# Side-chain choices in a minibinder against a phage head-tail connector protein

The target is a phage gp6-like head-tail connector protein from Moraxellaceae, and the sequence used here may be a single domain of it. The binding site spans several helices and the loop near the target's C-terminus. A 91-residue minibinder meets it with its N-terminal loop and first two helices.

Target sequence: MSLVTLEEVKQHLRYDDDSNDTNLKIYIKAAESAVFRYTDEVHHAEPPEEFKLAVLVCVGFYDKYRNAESDAPVNGNFMPQPVQALLFPYRTPTAV

Starting binder: HHNLNISPASIAAARRVFREMRERVREAAKRFSEAQAEEELQQLHNLVVLFAGQPELQETALRILREHARLTVFPERRRRILRIIEEAENQ

Structure prediction before any mutation:
Amino acid sequence: MSLVTLEEVKQHLRYDDDSNDTNLKIYIKAAESAVFRYTDEVHHAEPPEEFKLAVLVCVGFYDKYRNAESDAPVNGNFMPQPVQALLFPYRTPTAV
Amino acid sequence: HHNLNISPASIAAARRVFREMRERVREAAKRFSEAQAEEELQQLHNLVVLFAGQPELQETALRILREHARLTVFPERRRRILRIIEEAENQ
């Protein structure tokens, strides 16, 4: 089950056509994977609404990397610092 | 505007994130742990930057920052927090 729809992502990024839909779908899957990997499992059955915001922001970063001619980190292992900050309350405070 | 096209639903979600961050800041200040407090201040700063130019969230961020400045016993951390507040007020 997806946290966001393609339409929500396009509205967030102000896309008004379909030319980026394939890439955005890839970024959504990568961003959702990154969000669930970063956060404590206790939140995964009923994710807080803030996870949706984190996915939207994360997709925006992935899209910016592609537009800046850098490789997009589509494997879910990269999370931009602002996205990490959004999800920080949903992690056990680090002693790790 | 700044970095995000934020819908009303996203503003509500951002307010919840700030509320959770406020609780973490209060707990960190009570425990007197320098490393933990520094990490939480950095994350709060990242959120202030992310939401720059969002008036509803700016007031929330300023309140949290001022509370942290009052709670910390470390002068250098207080100075850093005041600098972050100044940056937020200039946006």
């Amino acid at each position: 089950m997806s946290l966001v729809t393609l339409e929500e992502v396009k509205q967030h990024l102000r896309y008004d056509d379909d030319s980026n839909d394939t890439n955005l779908k890839i970024y959504i899957k990568a961003a959702e994977s990154a969000v669930f990997r970063y956060t404590d499992e206790v939140h995964h059955a009923e994710p807080p609404e803030e996870f949706k915001l984190a996915v939207l922001v994360c997709v925006g970063f992935y899209d910016k990397y592609r537009n800046a001619e850098s490789d997009a980190p589509v494997n879910g292992n990269f999370m931009p610092q602002p996205v990490q900050a959004l999800l920080f309350p949903y992690r056990t405070p680090t002693a790790v | 505007h700044h970095n995000l096209n934020i819908s009303p639903a996203s503003i509500a979600a951002a307010r919840r994130v700030f509320r959770e961050m406020r609780e973490r800041v209060r707990e960190a200040a009570k425990r007197f742990s320098e490393a933990q407090a520094e990490e939480e201040l950095q994350q709060l700063h990242n959120l202030v930057v992310l939401f720059a130019g969002q008036p509803e969230l700016q007031e929330t961020a300023l309140r949290i920052l001022r509370e942290h400045a009052r709670l910390t016993v470390f002068p250098e951390r207080r100075r850093r927090i005041l600098r972050i507040i100044e940056e937020a007020e200039n946006q």

Every structure here is a prediction, and every outcome is inferred from those models without any measurement. Each candidate makes one replacement in the template, meaning the best design so far.

## Helix 2 and the target's C-terminal helix

The first candidate is L50H. In the starting design, this helix 2 leucine rests against target P82 and L86. The candidate underperforms in silico, so the leucine stays. The variant cannot be placed on the target with confidence, which leaves its contacts unknown, but a polar imidazole is probably a poor partner for two nonpolar side chains.

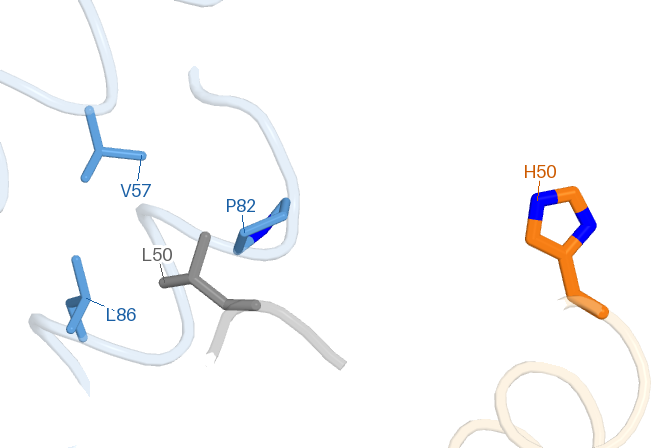
L50H, overlaid on the starting pose near target V57, P82 and L86, with the old side chain in gray, the new one in orange and target residues in blue. Only one of the repeated predictions is pictured each time, with dashes for its possible hydrogen bonds; the text follows the consensus of the predictions, so the two can differ.

Q43N shortens a helix 2 side chain that lies against target A85 and F88. The modelled interaction gets stronger, and this candidate becomes the template. Asparagine touches the same two residues, while contacts shift elsewhere: for example, binder L50 reaches target V57 and binder M21 loses target F88. The shorter amide may let the helix settle more comfortably, though the contacts give no clear explanation.

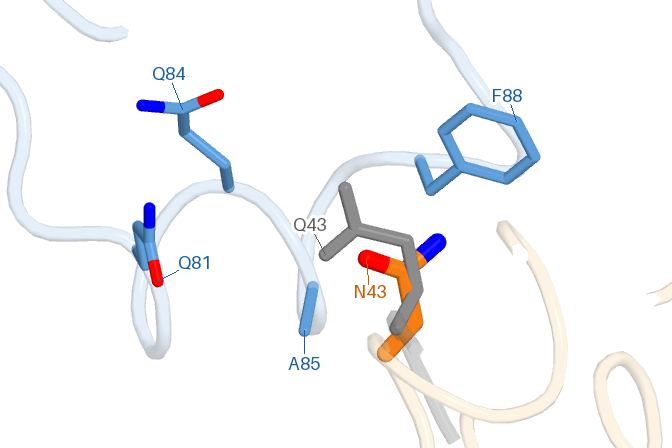
Q43N with target Q81, Q84, A85 and F88.

About one turn away, E40I replaces a glutamate that leans on target F88. The predicted effect is large and positive, and the template now carries Q43N/E40I. Isoleucine contacts the same ring, and binder M21 regains its contact with it too. The likely reason is that a branched hydrocarbon can cover phenylalanine without the cost of stripping water from a carboxylate.

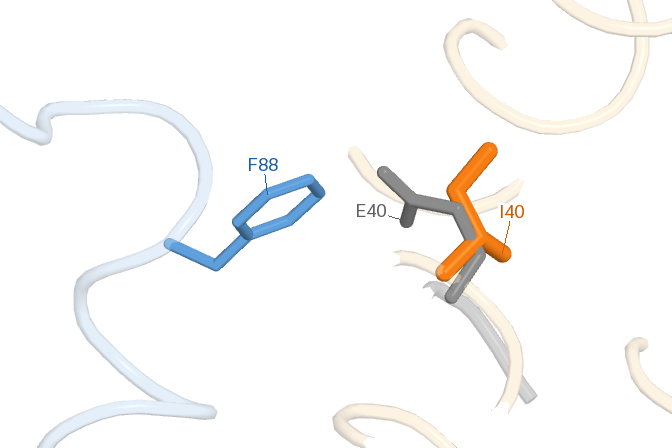
E40I beside target F88.

## Around target F88, and out to helix 3

On helix 1, R24W replaces an arginine that touches target F88 and P89 and donates a hydrogen bond to the P89 backbone. It scores below the template and is dropped. Tryptophan keeps only the F88 contact, and binder I40 loses its own contact with that ring. The bulky indole appears to give up a polar anchor while disturbing the packing next to it.

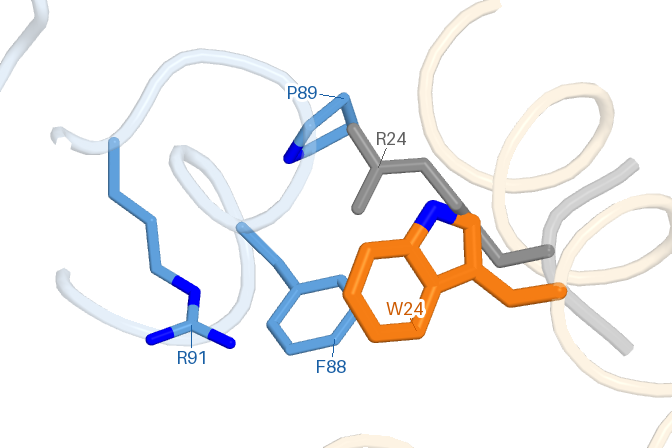
R24W with target F88, P89 and R91.

N43Q puts glutamine back where the binder's asparagine sits against target A85 and F88. The modelled interaction gets weaker, so N43 is retained. Glutamine keeps both contacts and even adds a hydrogen bond to the backbone of target A85. The shorter amide is thus preferred with either glutamate or isoleucine at binder position 40, perhaps because fit matters more here than an extra hydrogen bond.

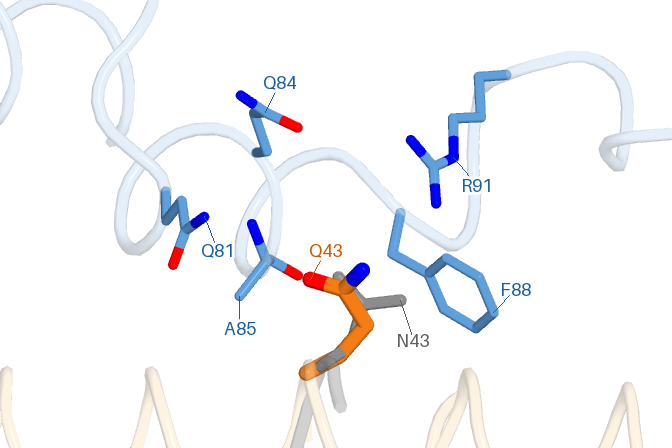
N43Q among target Q81, Q84, A85, F88 and R91.

A69D introduces a charge on helix 3, where the alanine has no consistent contact with the target. The prediction is essentially unchanged, and the template keeps alanine. Aspartate finds no partner either, as expected for a position away from the interface.

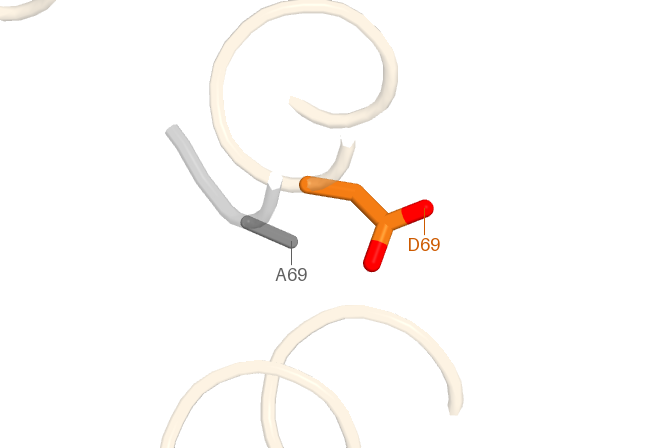
A69D, with no target residue near enough to draw.

## Helix 1 and the target's C-terminal loop

E20R reverses the charge of a helix 1 residue that rests on target P89. This candidate outperforms the template in silico and takes its place, giving Q43N/E40I/E20R. Arginine touches target Y90 as well as P89, and binder Q36 gains a hydrogen bond to the backbone of target T94. Longer reach plausibly helps, as does the tendency of a flat guanidinium group to associate with aromatic rings. No new salt bridge appears.

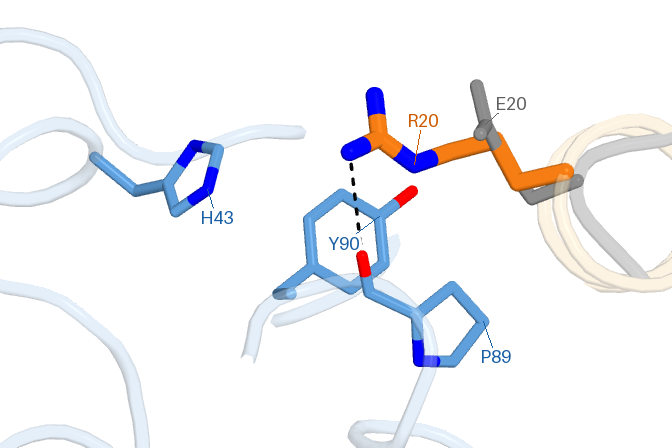
E20R with target H43, P89 and Y90.

Next is R24I. In this template, the binder's arginine lies along target F88, P89 and P93 and hydrogen bonds to the backbone of P89 and R91. The predicted effect is negative, and arginine stays. Isoleucine still touches F88 and P89, but it misses P93 and its side chain cannot donate hydrogen bonds. Binder Q36 and E39 also lose their bonds to target T94, and a new salt bridge from binder E39 to target R91 apparently does not compensate.

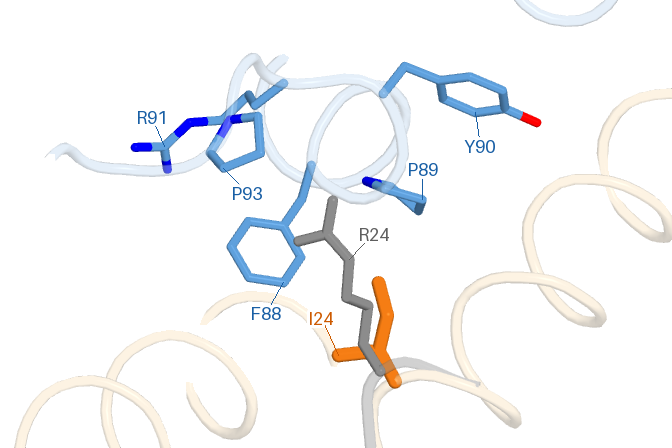
R24I with target F88, P89, Y90, R91 and P93.

R24W, now alongside binder R20, removes the same arginine from its contacts with target F88, P89, R91 and P93. It underperforms in silico and is not kept. This time tryptophan holds F88, P89 and a hydrogen bond to the P89 backbone, but it loses P93 and the R91 bond. Binder E39 again trades target T94 for R91. An indole has just one NH donor, which may be too little to hold the loop as arginine does.

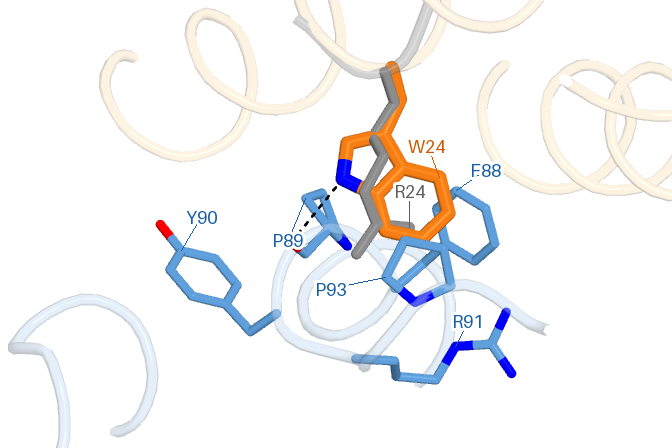
R24W with target F88, P89, Y90, R91 and P93.

## The binder's N-terminal loop and helix 1

N3D changes a loop asparagine that only grazes target R14. The candidate scores level with the template, which stays as it is. Aspartate remains at the fringe of R14 and forms no salt bridge. Opposite charges probably gain little from such a loose encounter.

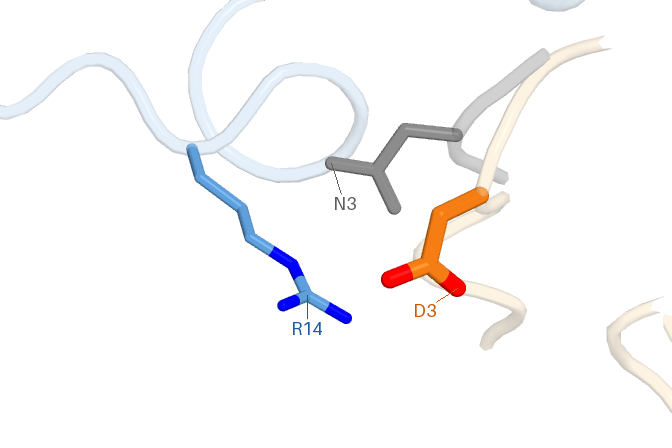
N3D near target R14.

Its neighbour, binder L4, sits against target H12, and L4I moves the branch point of that side chain. The predicted effect is neutral, so leucine is kept. Isoleucine preserves the H12 contact, and its backbone makes a hydrogen bond to target R14. Binder N5 meanwhile swaps a bond to the backbone of target Q11 for one to the backbone of H12. These small rearrangements may simply cancel.

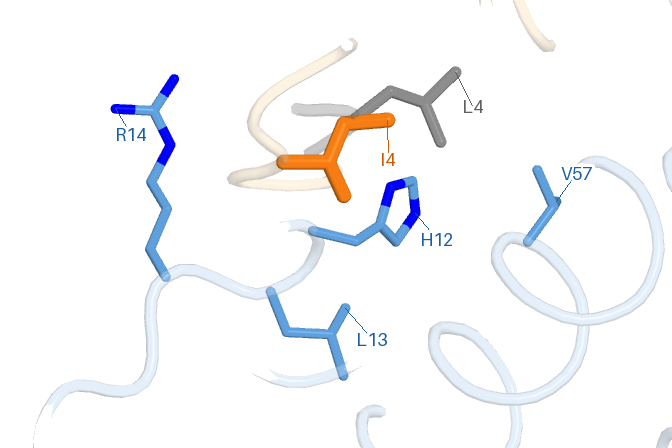
L4I with target H12, L13, R14 and V57.

Back on helix 1, R24V puts a small branched residue in place of the arginine that contacts target F88, P89, R91 and P93. The modelled interaction weakens, leaving the template unchanged. Valine touches only F88 and P89, both backbone hydrogen bonds disappear, and binder Q36 and E39 lose their bonds to target T94. Since valine, isoleucine and tryptophan all fall short, the position seems to need arginine's combination of length and multiple donors.

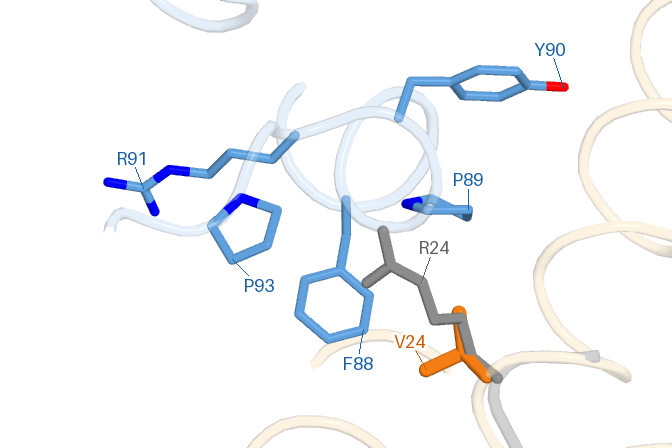
R24V with target F88, P89, Y90, R91 and P93.

R16W replaces a helix 1 arginine that lies against target E50 and forms a salt bridge with it. The candidate scores below the template and is set aside. Tryptophan still touches E50, but the charge pairing is gone. That is the likely cost, because a neutral ring does little to complement an acidic patch.

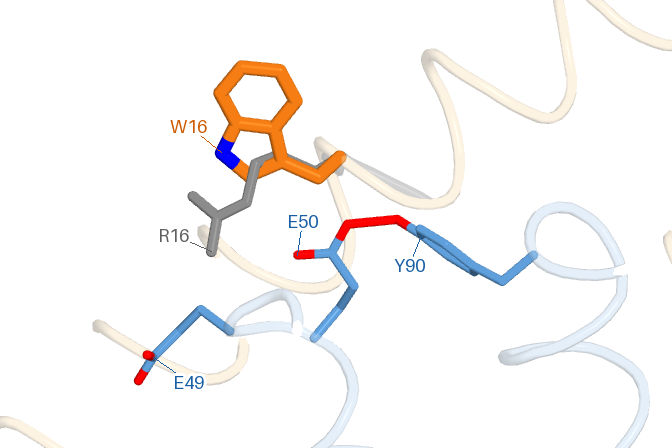
R16W with target E49, E50 and Y90.

## The rim of the interface

H2W enlarges a residue in the binder's N-terminal loop that has no stable partner on the target. The modelled interaction holds steady, and the replacement is not adopted. Tryptophan does reach target K64, but a contact made from a presumably mobile chain end may be worth little.

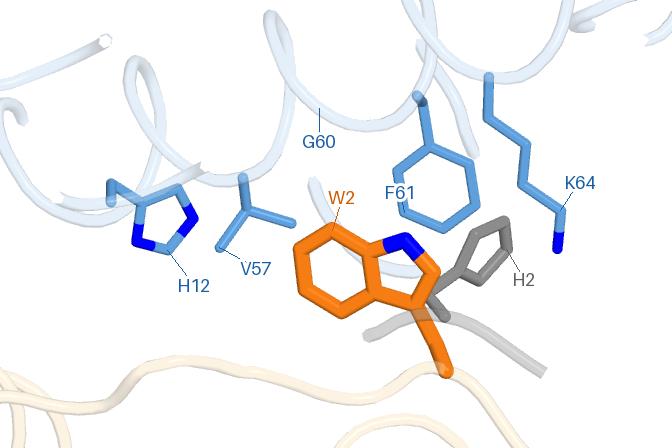
H2W with target H12, V57, G60, F61 and K64.

On helix 2, A35Y replaces an alanine that just brushes target T94 and A95. It performs about as well as the template in silico, so alanine remains. Tyrosine makes fuller contact with T94, though this peripheral spot may bury too little of the ring to matter.

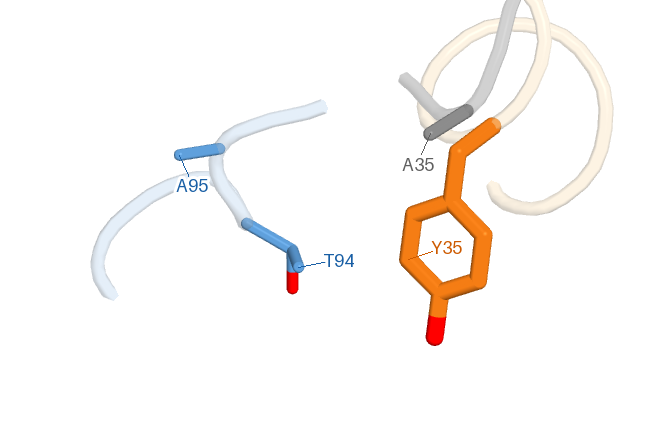
A35Y beside target T94 and A95.

H2F puts a purely nonpolar ring in place of the binder's unengaged histidine. There is no appreciable predicted effect, and the template stands. Phenylalanine settles against target F61. Two aromatic replacements here find different partners without a gain, which suggests that this position contributes little.

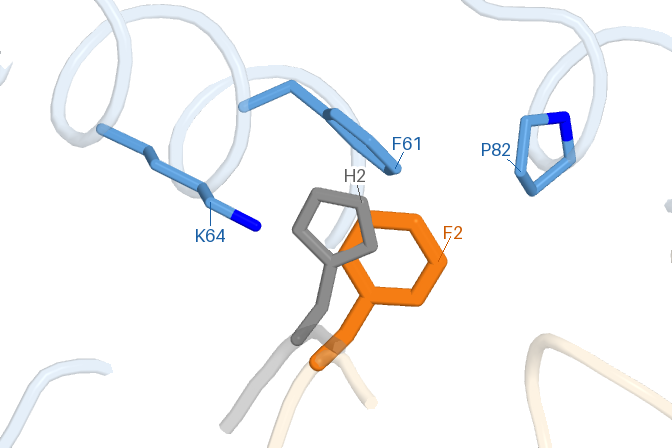
H2F with target F61, K64 and P82.

## The interface as a whole

The best design overall carries E20R/E40I/Q43N. It scores far above the starting binder, and its interface is predicted with confidence.

Final binder: HHNLNISPASIAAARRVFRRMRERVREAAKRFSEAQAEEILQNLHNLVVLFAGQPELQETALRILREHARLTVFPERRRRILRIIEEAENQ

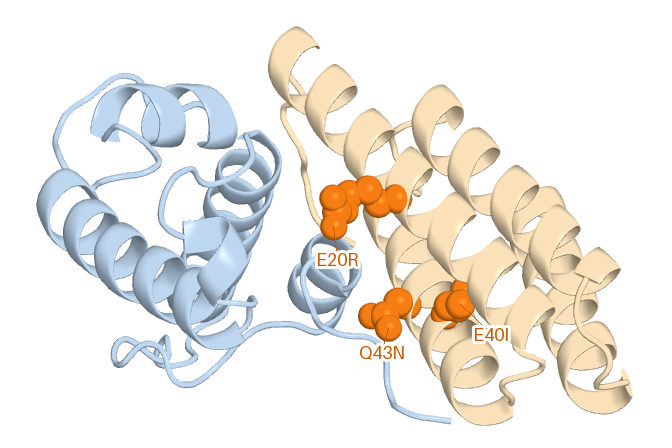
The final complex, with the target in pale blue, the binder in pale orange and the side chains changed by E20R/E40I/Q43N as orange spheres.

The predictions favor nonpolar cover over target P82, A85, L86 and F88. Binder I40 and M21 sit on F88, while V17, L47, L50 and F51 gather around L86. Of these positions, only 40 and 50 are varied here: isoleucine is strongly preferred to glutamate at 40, and leucine is preferred to histidine at 50. At binder position 43, the models favor compact asparagine over glutamine.

Along helix 1, they favor arginine in three different roles. Binder R16 pairs with target E50, R20 lies against target P89 and Y90, and R24 hydrogen bonds to the backbone of the target's C-terminal loop.

For predicted binding, the things to avoid are a carboxylate at binder position 40, a polar ring at 50, a longer amide at 43, and hydrophobic replacements for R16 or R24. The replacements tried at binder positions 2, 3, 4, 35 and 69 make little computed difference, even when they add a contact.